# Fitting a minibinder to the edge of a glutaredoxin-like domain

A proline sits in the target loop that leads from a helix to an exposed strand, its ring offering a small nonpolar surface. Helix, loop and strand together form the binding site on this glutaredoxin-like domain (DUF836) from Pseudomonadota.

Target sequence: MHFTLYSRSYCHLCQDMLDALQLLQTPEKPFTVEVIDIDDSADATLLARFDELVPVLYGALAQPELCHYFLDEAAVRHYLAQGK

Starting minibinder, 76 residues: PPNVRVAYREVPQGLVIFIRDRGRRIMVFLPRDEERVVYEIGDYEVTADRRTGTIEVFRRSTGETFVFRIEDLEVR

This is the structural model for those sequences.
Amino acid sequence: MHFTLYSRSYCHLCQDMLDALQLLQTPEKPFTVEVIDIDDSADATLLARFDELVPVLYGALAQPELCHYFLDEAAVRHYLAQGK
Amino acid sequence: PPNVRVAYREVPQGLVIFIRDRGRRIMVFLPRDEERVVYEIGDYEVTADRRTGTIEVFRRSTGETFVFRIEDLEVR
């Protein structure tokens, strides 16, 4: 299972969301997180997409975001339950 | 330039590993009941191995491999 977290530097809410994700790690449903800085990415469209929206958390990038600003634990646990 | 940095936090469930490479950040997990994990995430392959006590980060774009001894790492 993999999450994408759109973030930027000097963002208290972004760090809080990553910290909250860390607390959900279990041996039964391990996951990885890639944190993408919208100001320092090869994809120049990210700033326009996510400016004023970060942090934004995705599971499958083809599906809607799981949450933004604050972690939605229910949404995250639902996503993890869909995997193995 | 040695931009790859690794830190970890030990929790009851295992080892939470944080990798920073310039503006890229990755969090991976080595469960307490696993000896070794390998993750492929973006430009990186990350191997964490309890037997050797190492975390290995392979950066695909440059072909570089960085090896870190867990005992030498920053605790986060």

Every structure and effect described here is predicted, and none comes from a binding measurement.

The binder's third strand pairs with the target's strand through backbone hydrogen bonds to target V33 and V35. Each candidate mutates the reference, meaning the best design so far, and is compared with it. Mutated positions always belong to the binder.

## The paired strands and the sheet beside them

Binder R25 hydrogen-bonds to target S7 and Q15 and lies against target V35, while binder R76 has no stable contact. What follows from R to D at position 25 together with R to N at position 76?

Result: The pair is computed to be unfavorable. D25 keeps the packing and backbone bond with target V35 but loses the bonds to S7 and Q15, and N76 finds no partner. The lost bonds or the reduced positive charge may matter, but neither mutation is isolated.

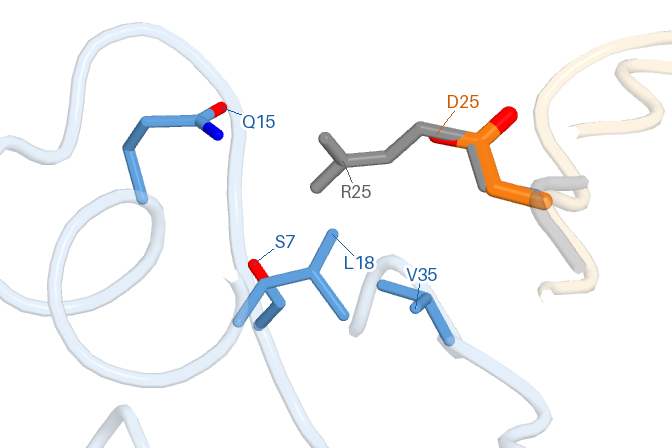
R to D at position 25, with the old side chain gray, the new one orange, and target S7, Q15, L18 and V35 blue. These views use one predicted model apiece and draw its polar contacts as dashes; the text counts only contacts that most of the models share.

On neighboring strands, binder V16 rests on target Q22, and binder I41 on target T32 and E34. How does a candidate fare with V to T at position 16 and I to N at position 41?

Result: It is computed to be strongly unfavorable. T16 loses steady contact, N41 hydrogen-bonds to target E34, and several other contacts shift. The new polar bonds probably fail to repay the lost nonpolar packing, though either mutation could be responsible.

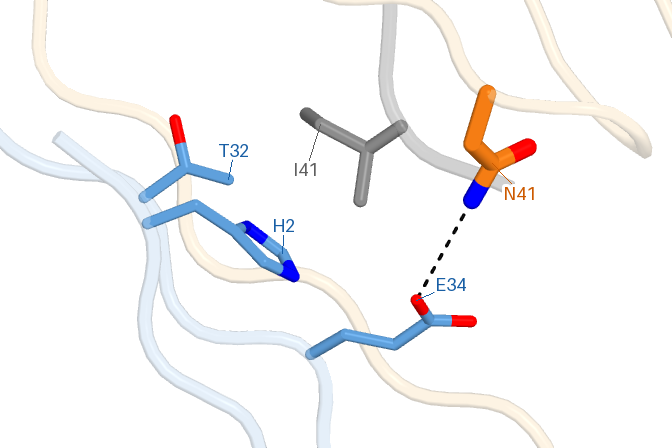
I to N at position 41, beside target H2, T32 and E34.

Binder M27 touches target L18, L21, Q22 and V33, and its backbone pairs with V33. What does M to V at position 27 do?

Result: The mutation is computed to be favorable, and this candidate becomes the reference. V27 retains the backbone bond and packs only on target L18, while binder R9 leaves target Q22 for a salt bridge with target D19. Valine's preference for strands may steady the pairing enough to outweigh its shorter reach.

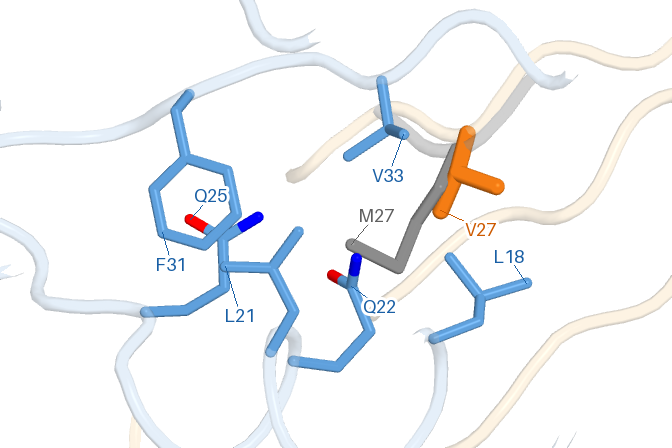
M to V at position 27, among target L18, L21, Q22 and V33.

Binder D49, on the fifth strand, has no lasting contact with the target. Does D to S at position 49 matter?

Result: The effect is computed to be neutral, and the reference stays. Serine makes no steady contact either, which likely explains the indifference.

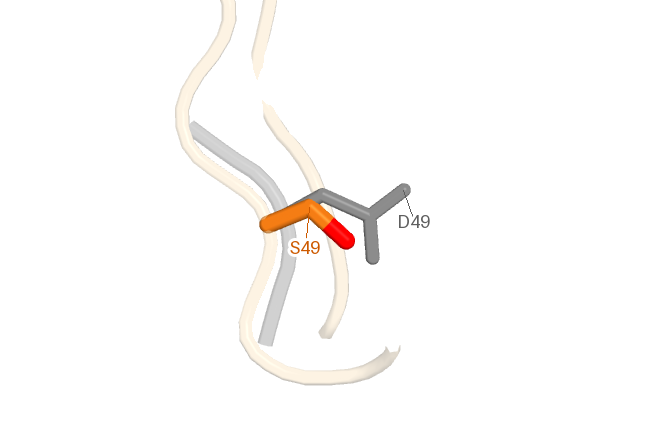
D to S at position 49, with no target residue near enough to show.

## Around the target's loop and helix

Binder F29 lies against target Q25 and P30. What happens with F to K at position 29?

Result: This is computed to be strongly unfavorable. The binder adopts a different pose, in which K29 touches target L13 and F70 and forms a salt bridge with target D16. The aromatic ring seems to help seat the binder at the loop in a way that a flexible, charged chain cannot.

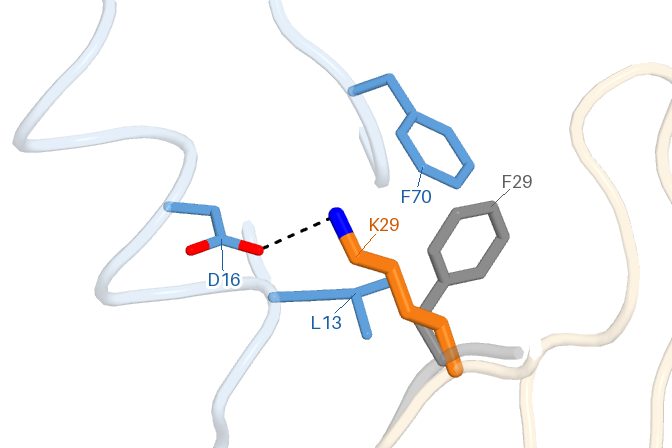
F to K at position 29, with the binders superimposed near target L13, D16 and F70.

Binder V28 packs against target T32, and binder D33 grazes target P27. What should we expect from V to N at position 28 with D to I at position 33?

Result: Together they are computed to be strongly unfavorable. The binder can no longer be placed reliably, so its new contacts cannot be read. Asparagine may weaken the pairing strand, but the isoleucine could also be at fault.

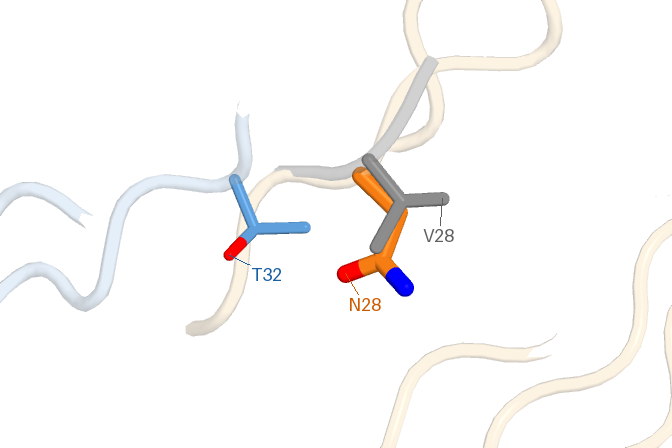
V to N at position 28, next to target T32.

Binder P31 sits on target P27, the proline that binder D33 brushes. How about P to W at position 31, together with D to I at position 33?

Result: The combination is computed to be strongly unfavorable, and no trustworthy pose emerges. Tryptophan may be too bulky where the two prolines met. Because this candidate shares I33 with the previous one, the blame cannot be divided.

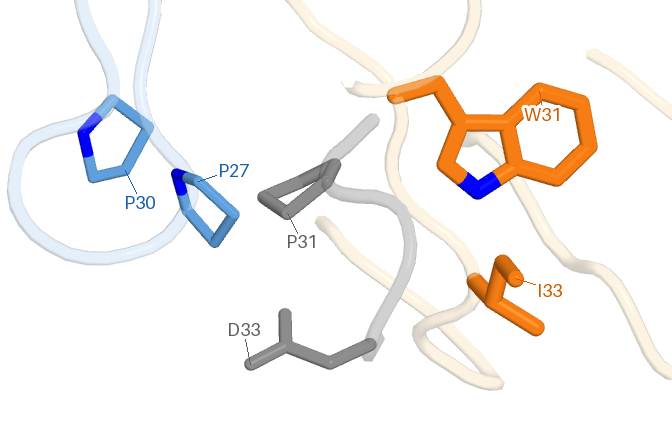
P to W at position 31 and D to I at position 33, overlaid on the reference pose near target P27 and P30.

In the current reference, the binder's terminal R76 hydrogen-bonds to target Q15. Where does R to Y at position 76 lead?

Result: Tyrosine is computed to be unfavorable. It also bonds to target Q15, so the contacts do not explain the loss. Positive charge may be useful near target D19.

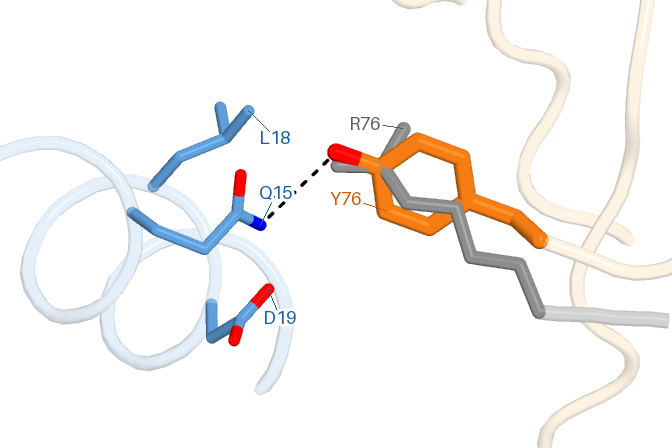
R to Y at position 76, near target Q15, L18 and D19.

Binder Q13 hydrogen-bonds to the backbone of target L23 and Q25 and leans on Q25. What comes of shortening it, with Q to N at position 13?

Result: The change is computed to be neutral and is not kept. N13 holds the bond to target Q25, loses the one to L23 and touches P27, while binder R24 gains a salt bridge with target E34. Gains and losses plausibly cancel.

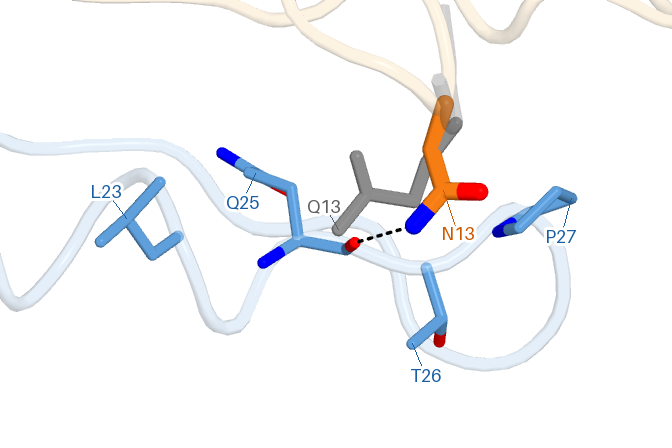
Q to N at position 13, beside target L23, Q25, T26 and P27.

Binder V11 has no steady contact, and binder D33 only skims target P27. What do V to I at position 11 and D to T at position 33 bring?

Result: This candidate is computed to be favorable, and both mutations enter the reference. I11 lightly brushes target Q22 and Q25, and T33 settles against target P27. Uncharged threonine, with its methyl group, probably suits the proline ring better than aspartate does, although neither mutation can be credited alone.

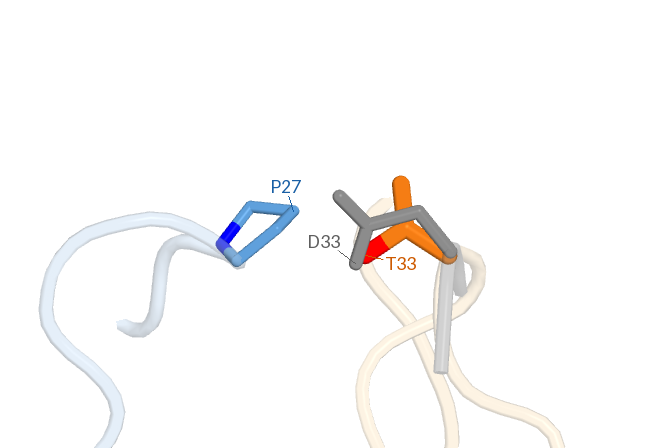
D to T at position 33, next to target P27.

## Along the third strand and its neighbors

Binder V27 touches target L18 and pairs with the backbone of target V33. How does the site respond to V to Q at position 27?

Result: Glutamine is computed to be strongly unfavorable. It keeps both contacts and adds a hydrogen bond to target Q22, while binder F18 shifts from target L18 to Q22. Sheltering a polar amide beside leucine may cost more than the added bond returns.

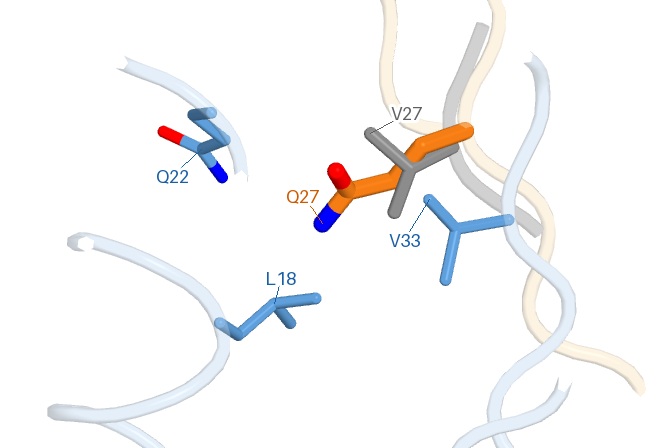
V to Q at position 27, among target L18, Q22 and V33.

Binder T47, on the fifth strand, makes no stable contact with the target. What is the effect of T to V at position 47?

Result: The swap is computed to be neutral, so threonine remains. Valine has a similar shape and likewise finds no partner, presumably leaving the interface undisturbed.

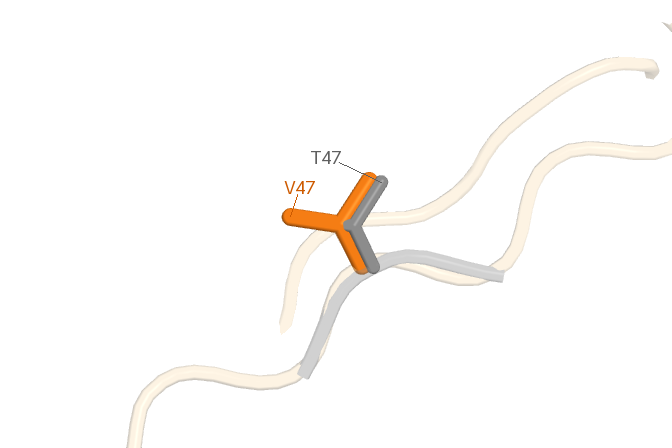
T to V at position 47, with no target residue within drawing range.

Binder V27 still meets target L18 with its side chain and target V33 with its backbone. What about V to Y at position 27?

Result: This mutation is computed to be neutral, and valine stays. Y27 preserves both contacts and reaches target V35, while binder F18 loses target L18. Small size is thus unlikely to explain valine's advantage over methionine and glutamine. Valine and tyrosine both combine nonpolar surface with a liking for strands, which may matter more.

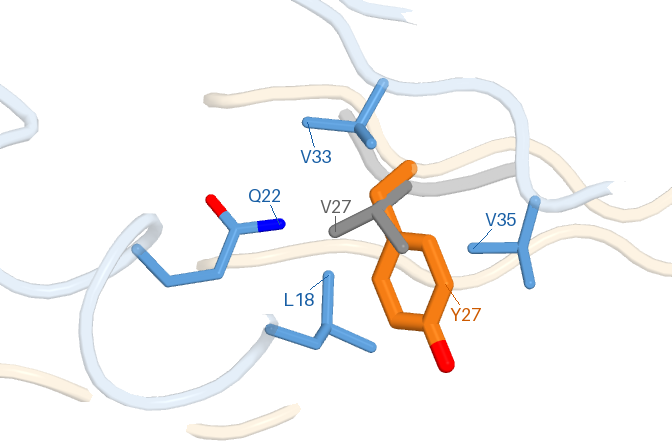
V to Y at position 27, with target L18, Q22, V33 and V35.

Binder R25 now hydrogen-bonds to target S7, besides packing and pairing with target V35. What does R to M at position 25 change?

Result: Methionine is computed to be neutral and is not adopted. It keeps both interactions with target V35 and gives up S7, while binder R24 and V27 gain packing on target E34 and V33, respectively. The S7 bond looks dispensable, so the earlier aspartate candidate may have suffered from its negative charge or from losing binder R76.

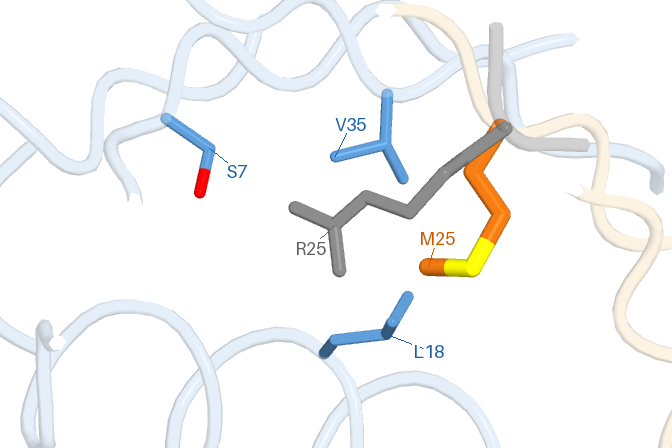
R to M at position 25, near target S7, L18 and V35.

Binder R9 forms a salt bridge with target D19, and binder I41 rests on target T32. What happens with R to A at position 9 and I to H at position 41?

Result: The pair is computed to be neutral, and the reference holds. A9 has no steady contact, and H41 touches target Y10 in a different pose. Since the binder has moved, this says little about whether the original contacts can be spared.

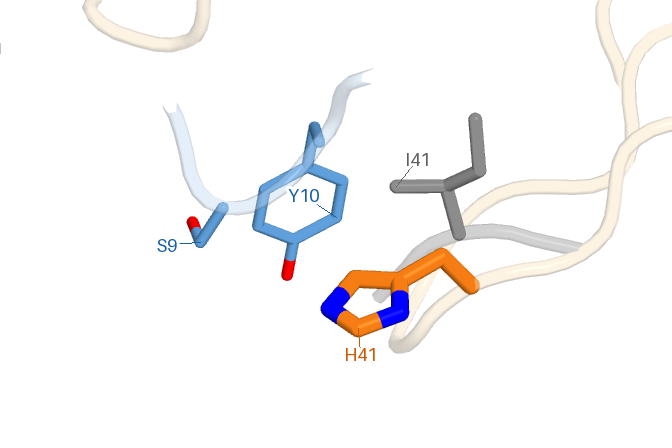
I to H at position 41, with the binders superimposed near target S9 and Y10.

Binder I26 packs against target E34. How does I to Y at position 26 compare?

Result: Tyrosine is computed to be favorable and joins the reference. It still lies on target E34. Elsewhere, binder Q13 bonds to the backbone of target L23, binder V27 reaches target V33 and binder I41 meets target H2, while binder F18 loses target L18. The broad ring may cover the glutamate's carbon chain better and adjust how the sheet sits.

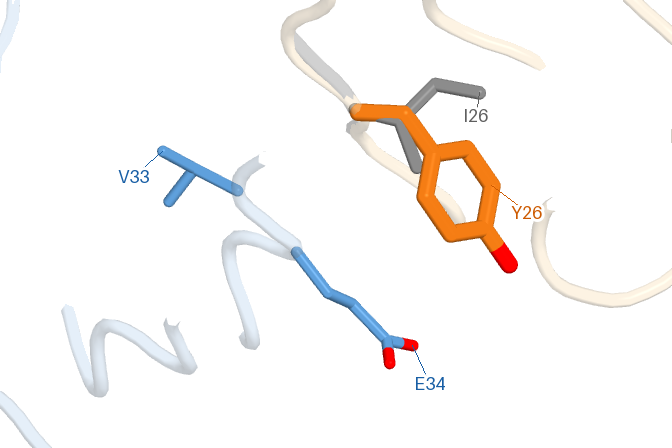
I to Y at position 26, beside target V33 and E34.

Binder P31 and T33 both rest on target P27. What follows from P to L at position 31?

Result: The mutation is computed to be strongly unfavorable. L31 still touches target P27, but binder T33 no longer does. Proline's constrained backbone probably positions the binder loop that follows, which would also fit the tryptophan candidate.

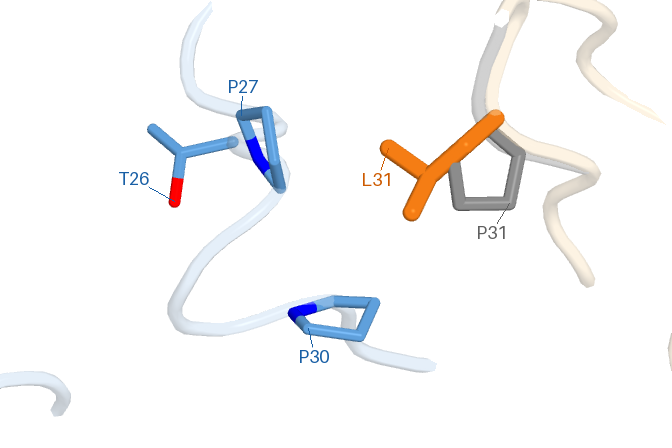
P to L at position 31, near target T26, P27 and P30.

## The whole interface

The best design carries V to I at position 11, I to Y at position 26, M to V at position 27 and D to T at position 33. Relative to the start, it is computed to be strongly favorable, and its interface is predicted with confidence.

Final sequence: PPNVRVAYREIPQGLVIFIRDRGRRYVVFLPRTEERVVYEIGDYEVTADRRTGTIEVFRRSTGETFVFRIEDLEVR

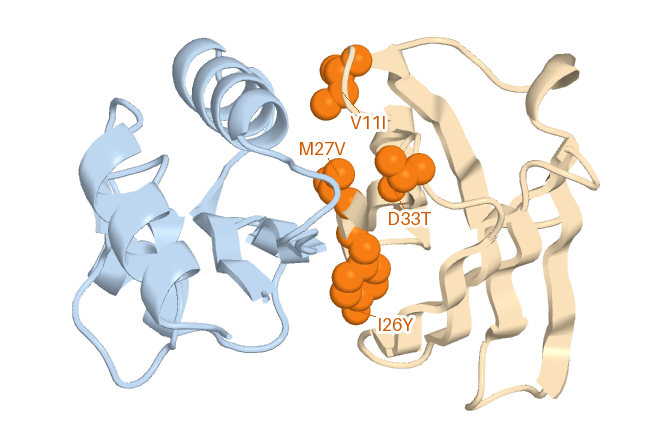
The final complex, with the target pale blue, the binder pale orange and the side chains that differ from the start as orange spheres.

The predictions favor a binder strand whose backbone pairs with target V35 and V33 through positions 25 and 27. Position 25 accepts a long side chain, either arginine or methionine, and position 26 prefers tyrosine to isoleucine against target E34. Position 27 suits valine or tyrosine against target L18, whereas glutamine is best avoided despite its extra hydrogen bond.

At the target's loop, the predictions favor phenylalanine at binder position 29 and proline at 31, with threonine at 33 supported only alongside isoleucine at 11. They also favor keeping arginine at 76 and, less certainly, nonpolar side chains at 16, 28 and 41. The clearest things to avoid near this loop are lysine in place of the aromatic ring at 29 and a bulkier residue in place of the proline at 31.